The surface covered by this nanobody is one face of a helix, part polar and part hydrophobic, on a glutaredoxin-related protein from candidate-phyla bacteria.

Target sequence: MMRVIIYTTPTCRSCGVAKQFLAERGVGFTEYDISKDQKKMVELVSRTGRASVPIIEIDGDFIVGFDKHRLAKKLGLL

Starting nanobody: QVQLVESGGGVVQPGRSLRLSCAASGSTSRIKLMGWYRQAPGKQRELVASIDVGTGSTNYADSVKGRFTISRDNSKNTMYLQMNSLKPEDTAVYYCYALVLSSPDPFSSDAYLYWGQGTQVTVSS

The two are predicted to dock like this:
Amino acid sequence: MMRVIIYTTPTCRSCGVAKQFLAERGVGFTEYDISKDQKKMVELVSRTGRASVPIIEIDGDFIVGFDKHRLAKKLGLL
Amino acid sequence: QVQLVESGGGVVQPGRSLRLSCAASGSTSRIKLMGWYRQAPGKQRELVASIDVGTGSTNYADSVKGRFTISRDNSKNTMYLQMNSLKPEDTAVYYCYALVLSSPDPFSSDAYLYWGQGTQVTVSS
Repeated sequence: MMRVIIYTTPTCRSCGVAKQFLAERGVGFTEYDISKDQKKMVELVSRTGRASVPIIEIDGDFIVGFDKHRLAKKLGLL
Repeated sequence: QVQLVESGGGVVQPGRSLRLSCAASGSTSRIKLMGWYRQAPGKQRELVASIDVGTGSTNYADSVKGRFTISRDNSKNTMYLQMNSLKPEDTAVYYCYALVLSSPDPFSSDAYLYWGQGTQVTVSS
């Protein structure tokens, strides 16, 4: 079972689209609201070079932004 | 663009205090977070403290809680780190950072991270 984490903020519109994409395809995920966790926000920038949400972590690999094709491919849905 | 300039570093004995400053200039109206990282010789850079510019909410690494205090003076666009009860383990280059939102749009997800040049803090007898 792949571990899927999505990093979001409450105001991120594309984060909602990403969550919907995962939910419609039955993919379980943990959501992490980085607006409530300053340490995690800075940690993500340190690891990825980006602070733009959504950031989707799949088994330790990071996808910055919502890229439908890249995400589907990584999850084995294509 | 945001420019950050640190000051206040130096060499002090264990148990003493230092106060670091970080002055921000440029396009500062969209700064969301400011804070400090440090990097000791042979170690990875670690978060020390951060402050949310809008709410004033602070966060600290466990290793500095109760000893370090982050604060900000809105009128001067300057952030401070008060470092009390300094230990040799606090020896590092201290970098200030600013996380800046790319847009005032509440639906924007873009943010950028800016760094200062670093200031050396050395705690030794």

Numbering runs sequentially along each chain, not by an antibody scheme. At the start, the binder's CDR2 loop hydrogen-bonds to target Gln38, while its CDR1, CDR3 and framework cover target Gln38, Lys39, Met41, Val42 and Val45. All structures and binding effects here are computed, and none has been checked by experiment.

## Mutant 1

What happens when the nanobody takes Ile51Ser, Ser57Leu, Thr58Ser and Phe107Gln together?

Predicted binding is much stronger, and this mutant becomes the running best. Binder Ser51 gains a backbone hydrogen bond to target Gln38, while Leu57 keeps its own and adds packing against target Lys36. The binder's unchanged Asn59 now bonds to the backbone of both target residues. Binder position 58 still only grazes Gln38, and Gln107 begins to brush target Ser52 and Val53. This comparison alone cannot divide the credit.

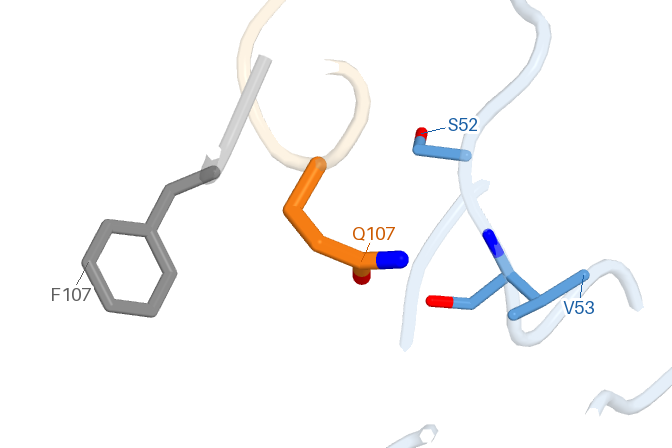
Phe107Gln near target Ser52 and Val53, with the old binder laid onto the new pose, the old side chain gray, the new one orange and target residues blue. The close-ups each come from a single predicted structure, whose polar contacts are dashed; only those that persist from model to model count as bonds in the text.

## Mutant 2

How does Tyr97Trp compare with the running best?

It is a far poorer predicted binder. Binder Tyr97 rests against target Val42, whereas the mutant cannot be placed reliably on the target. The larger ring may not fit beside the helix.

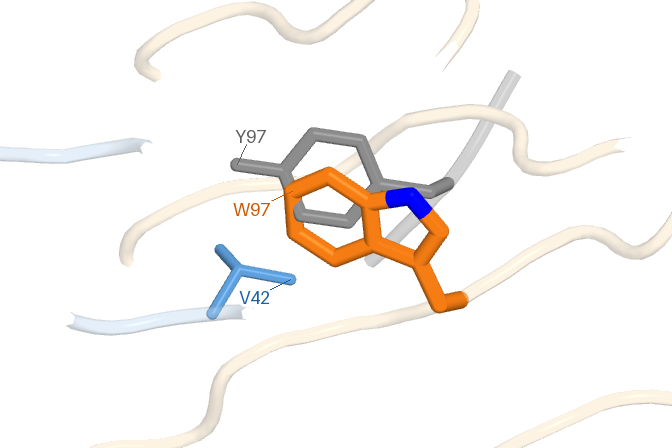
Tyr97Trp beside target Val42.

## Mutant 3

What does Leu57Ser, a return to the starting residue, do?

Predicted binding is much weaker. Serine keeps the backbone hydrogen bond to target Gln38 but gives up the packing against target Lys36, and binder Asn59 loses its hold on both. A new bond from binder Gln107 to the backbone of target Thr11 does not compensate. Leucine therefore matters in its own right, perhaps by seating CDR2 so that Asn59 can reach the target.

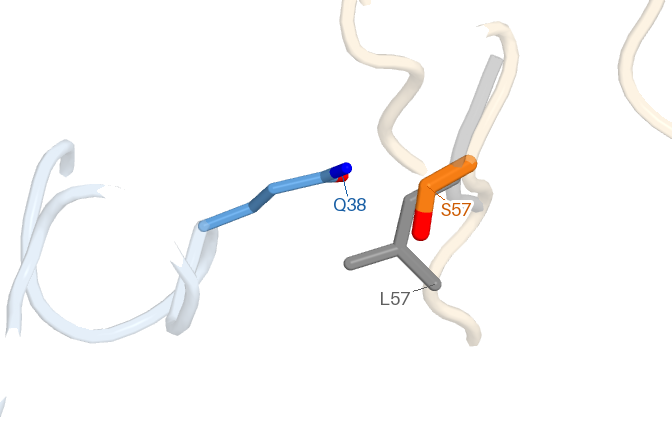
Leu57Ser near target Gln38, with the old binder laid onto the new pose.

## Mutant 4

What is the effect of Pro106Ile in CDR3?

The replacement is predicted to be advantageous and joins the running best. Proline only skims target Ser52, and isoleucine has no lasting contact at this stage, but neighboring binder Gln107 now packs against target Val53. The benefit may be indirect, with the loop settling differently once proline no longer constrains it.

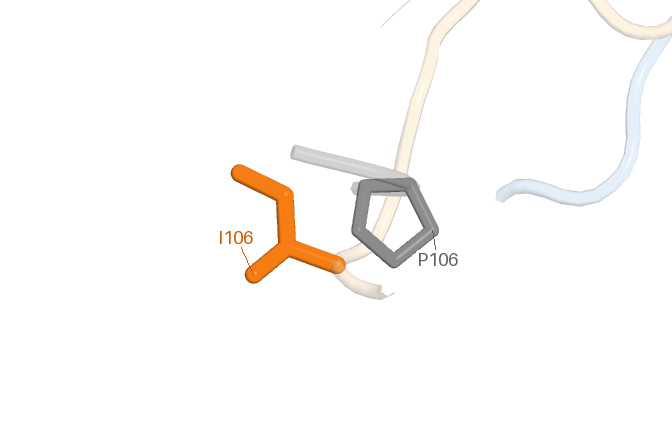
Pro106Ile, with no target residue near enough to draw.

## Mutant 5

How do Asp52Asn, Tyr97Val, Ser109Asp and Leu113Asn fare as a group?

They make a much poorer predicted binder, with no dependable bound model. In the running best, Tyr97 and Leu113 between them cover target Val42, Val45 and Ser46, while binder Asp52 and Ser109 make only glancing contacts. A smaller side chain at 97 and a polar one at 113 plausibly spoil that cover, though no replacement is isolated here.

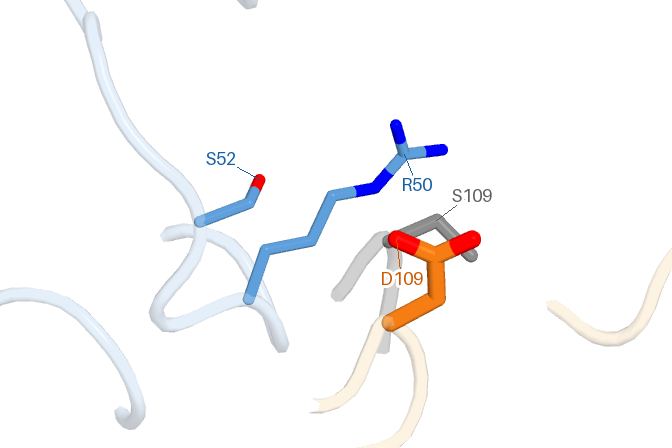
Ser109Asp near target Arg50 and Ser52.

## Mutant 6

Where does Leu101Phe leave the design?

Predicted binding is about the same, so leucine stays. The ring packs against target Met41 and Ala51, which leucine hardly reaches. Meanwhile, binder Gln107 trades its packing against target Val53 for a backbone hydrogen bond to target Arg50. Filling more space here brings no clear net benefit.

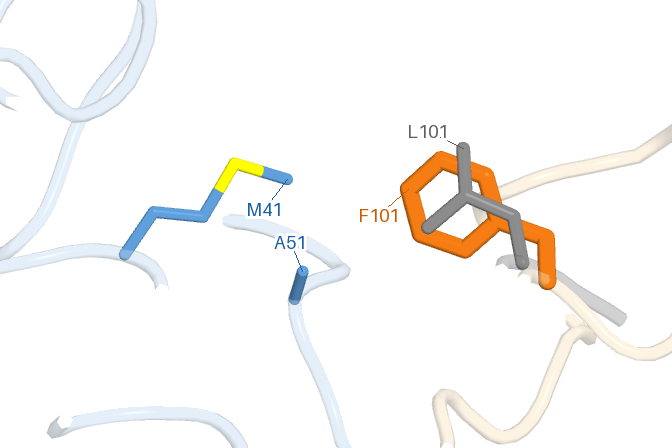
Leu101Phe beside target Met41 and Ala51.

## Mutant 7

What follows from Ser50Leu in CDR2?

It is predicted to be severely damaging. Binder Ser50 sits against target Gln38 and hydrogen-bonds to it, and with leucine no convincing complex emerges. Leucine lacks the hydroxyl and needs more room, which suggests that this spot suits a small polar side chain.

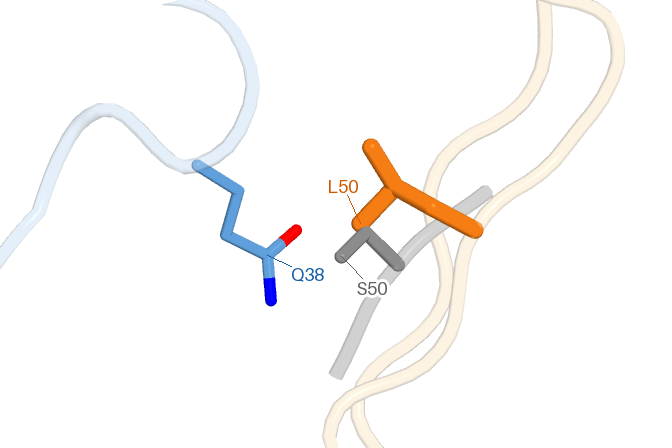
Ser50Leu beside target Gln38.

## Mutant 8

What about combining Leu33Met, Asp52Leu, Tyr97Gly and Asp110Ser?

Predicted binding is far weaker, and the binder's placement becomes uncertain. Beforehand, binder Leu33 lies against target Gln38 and Met41, and binder Tyr97 against target Val42, while the two aspartates scarcely meet the target. Stripping the ring from position 97 is a plausible cause, but the other replacements may contribute.

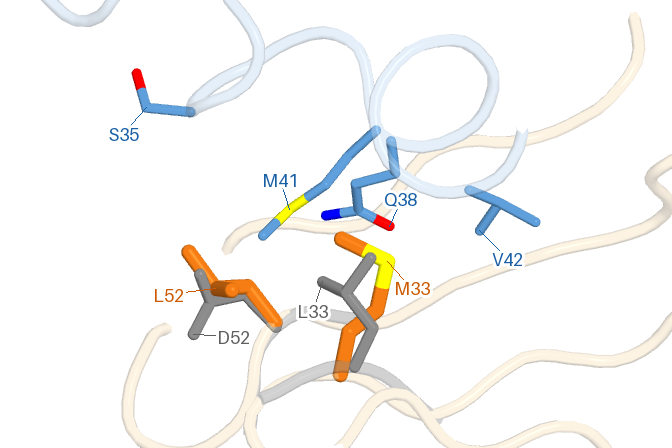
Leu33Met and Asp52Leu, laid onto the earlier pose, near target Ser35, Gln38, Met41 and Val42.

## Mutant 9

How does the design respond to Ser58Leu?

The replacement is predicted to be tolerated, with no real gain, and is not kept. Either side chain makes only slight contact with target Gln38, which may explain the indifference. Binder Gln107 loses its packing against target Val53 at no evident cost.

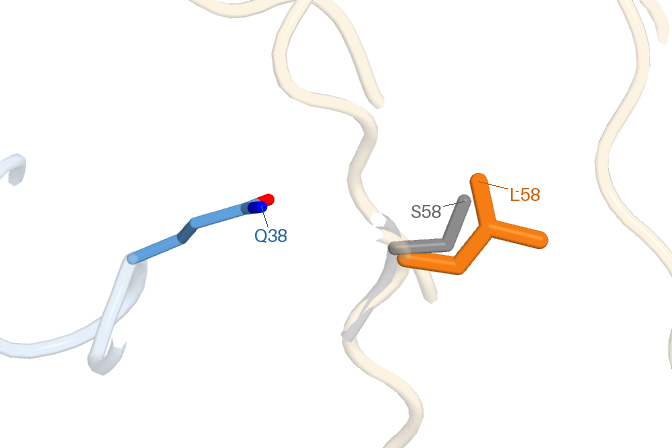
Ser58Leu near target Gln38.

## Mutant 10

What does Leu57Trp bring?

The mutant is a poorer predicted binder. Tryptophan retains leucine's contacts with target Lys36 and Gln38 and adds a hydrogen bond to the Lys36 backbone. Binder Gln107 also bonds to target Thr11, and binder Ala111 meets target Ala51. These gains do not explain the decline, a reminder that more contacts need not make a better design.

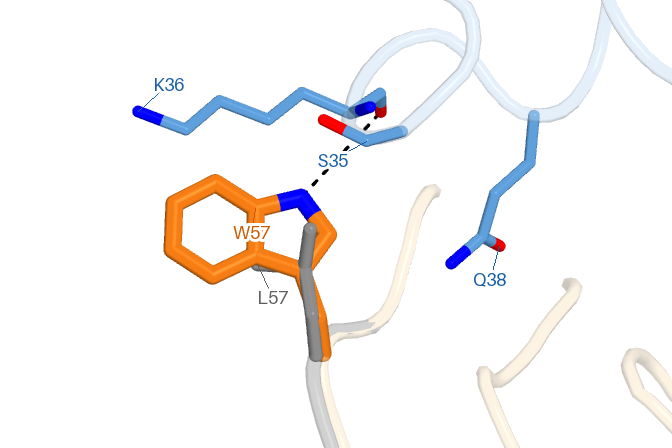
Leu57Trp beside target Ser35, Lys36 and Gln38.

## Mutant 11

What is the joint effect of Leu33Ile, Pro104Gly, Gln107Asp and Ser108Gly?

The set is predicted to be highly damaging and leaves no trustworthy bound arrangement. In the running best, Leu33 covers target Gln38 and Met41, and Gln107 lies against target Cys12 and Val53. Binder Pro104 and Ser108 offer little direct contact. Altered packing could be responsible, as could a CDR3 loosened by the glycines.

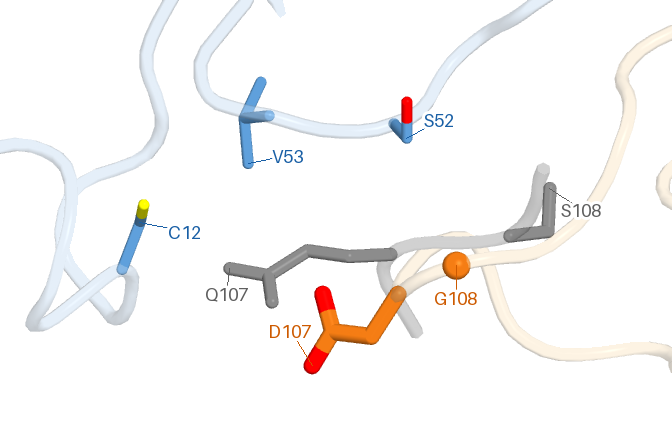
Gln107Asp and Ser108Gly, laid onto the earlier pose, near target Cys12, Ser52 and Val53.

## Mutant 12

How does a mutant with Leu57Tyr, Tyr97Trp, Leu99Tyr and Leu113Thr perform?

Its predicted binding is much weaker, with no settled position on the target. All the replaced residues are packing contacts, including binder Leu99 against target Met41, Val42 and Val45. Tyr97Trp causes a large decline by itself, so the other replacements cannot be judged from this result.

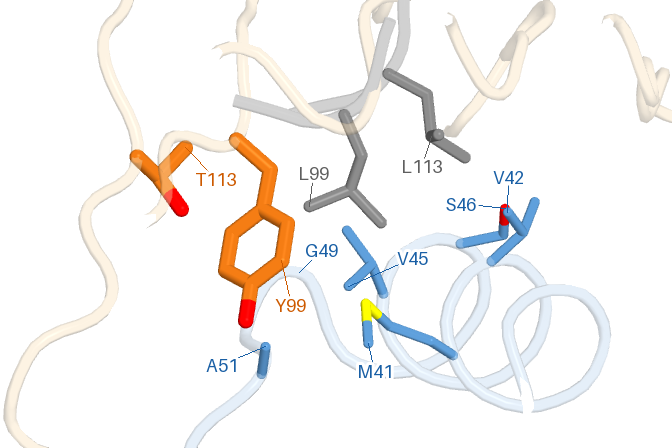
Leu99Tyr and Leu113Thr near target Met41, Val42, Val45 and Ser46.

## Mutant 13

What comes of Ser58Thr, Leu101Met, Ala111Val and Tyr112Phe?

Conservative as they look, they yield a far poorer predicted binder that cannot be confidently positioned. Of the original residues, only binder Ala111 is closely engaged, lying against target Val45 and bonding backbone to backbone with target Gly49. A branched valine might prevent that close approach, although it is not tested alone.

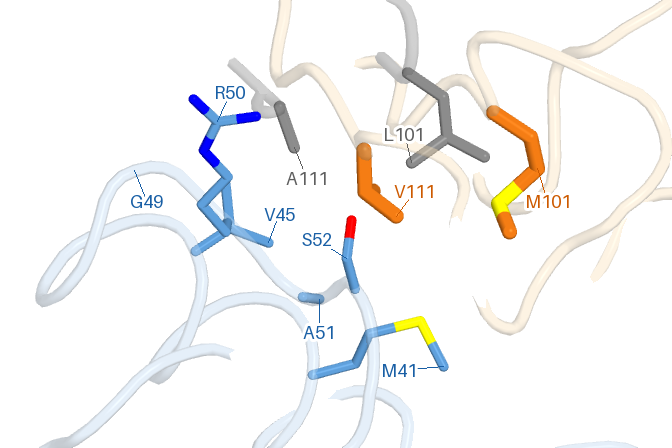
Ala111Val and Leu101Met near target Met41, Val45, Gly49 and Ala51.

## Mutant 14

What does Arg30Tyr in CDR1 do?

Predicted binding is stronger, and the replacement is carried forward. Neither side chain holds a contact with the target. Elsewhere, binder Gln107 exchanges its packing against target Val53 for a hydrogen bond to that residue's backbone, and gains a backbone hydrogen bond to target Arg50. The effect appears indirect, and the contacts do not show how it arises.

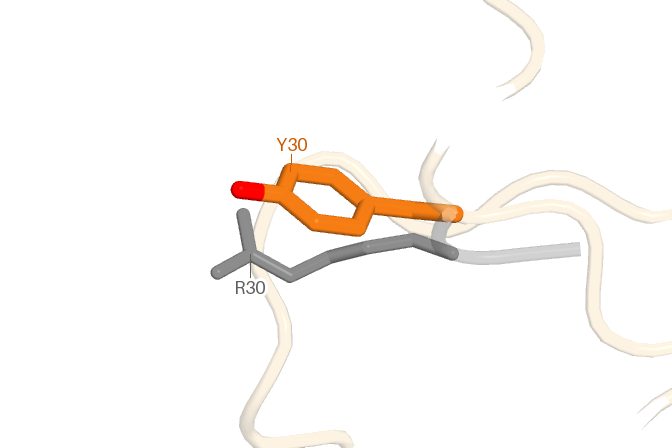
Arg30Tyr, with no target residue within drawing distance.

## Mutant 15

How do Lys32Met, Leu33Gln, Ala111Gln and Tyr112Phe affect the running best?

Together they are predicted to be very damaging, and no reliable complex is found. Binder Lys32 and Leu33 had both rested on target Met41. Binder Ala111 had fitted against target Val45 and Arg50 while bonding to Gly49, with binder Tyr112 just brushing Val45. Polar glutamines may suit these packing sites badly, but the causes cannot be separated.

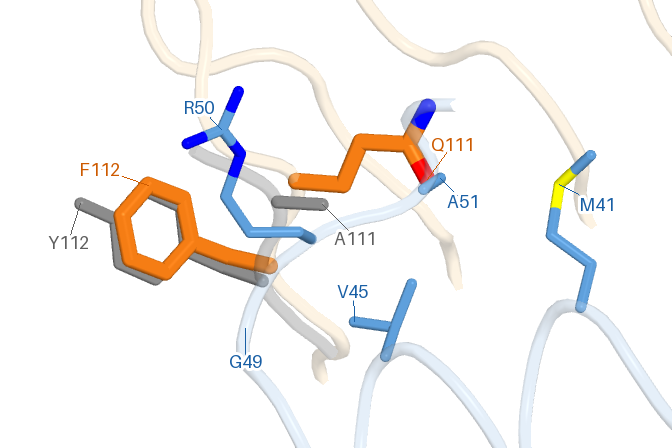
Ala111Gln and Tyr112Phe, laid onto the earlier pose, near target Val45, Gly49 and Arg50.

## Mutant 16

What happens with Ser109Asp on its own?

Predicted binding is much weaker. Aspartate preserves the backbone hydrogen bond to target Arg50, and binder Asp110 even gains a salt bridge to that arginine. However, binder Ile106 loses the packing it has by now made against target Ala51, and binder Gln107 loses its contacts with target Arg50 and Ser52. The added charge may draw the loop out of a better arrangement.

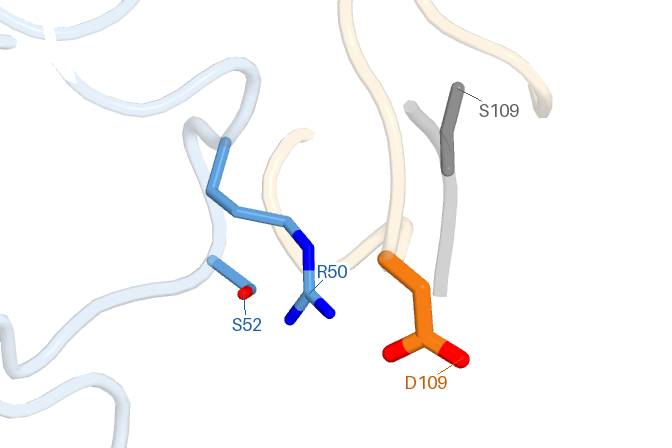
Ser109Asp alongside target Arg50 and Ser52.

## The design and its target

The overall best is mutant 14, a far better predicted binder than the start. It carries Arg30Tyr, Ile51Ser, Ser57Leu, Thr58Ser, Pro106Ile and Phe107Gln.

Its sequence: QVQLVESGGGVVQPGRSLRLSCAASGSTSYIKLMGWYRQAPGKQRELVASSDVGTGLSNYADSVKGRFTISRDNSKNTMYLQMNSLKPEDTAVYYCYALVLSSPDIQSSDAYLYWGQGTQVTVSS

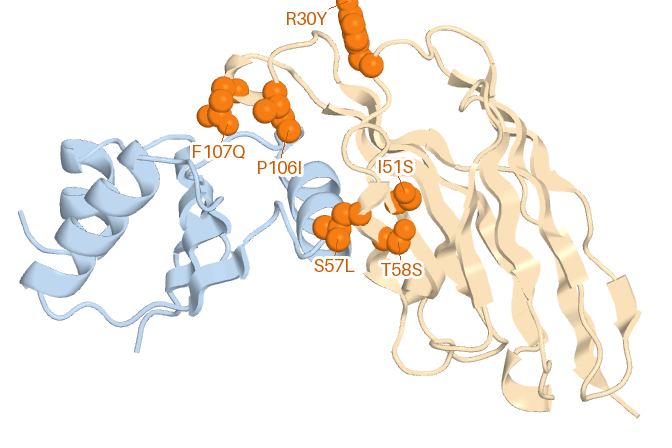
The whole final complex, with the target pale blue, the binder pale orange and side chains that differ from the start as orange spheres.

What does this target want from a binder?

Around target Lys36 and Gln38, the predictions favor hydrogen bonds from binder Ser50, Asn59 and the backbone of positions 51 and 57. Position 50 does better small and polar, and leucine at 57 beats both serine and tryptophan. Over target Met41, Val42 and Val45, they favor a largely hydrophobic cover from binder Leu33, Tyr97, Leu99, Ala111 and Leu113, although most of these are varied only in groups. Along the target loop from Gly49 to Val53, the favored CDR3 combines packing by Ile106 with backbone-mediated bonds from Gln107, Ser109 and Ala111.

Binder positions 58 and 101 allow some latitude, and tyrosine at 30 helps without steady contact. The predictions argue against leucine at 50, tryptophan at 97, aspartate at 109 despite the nearby target arginine, and changing several residues that cover the helix at once.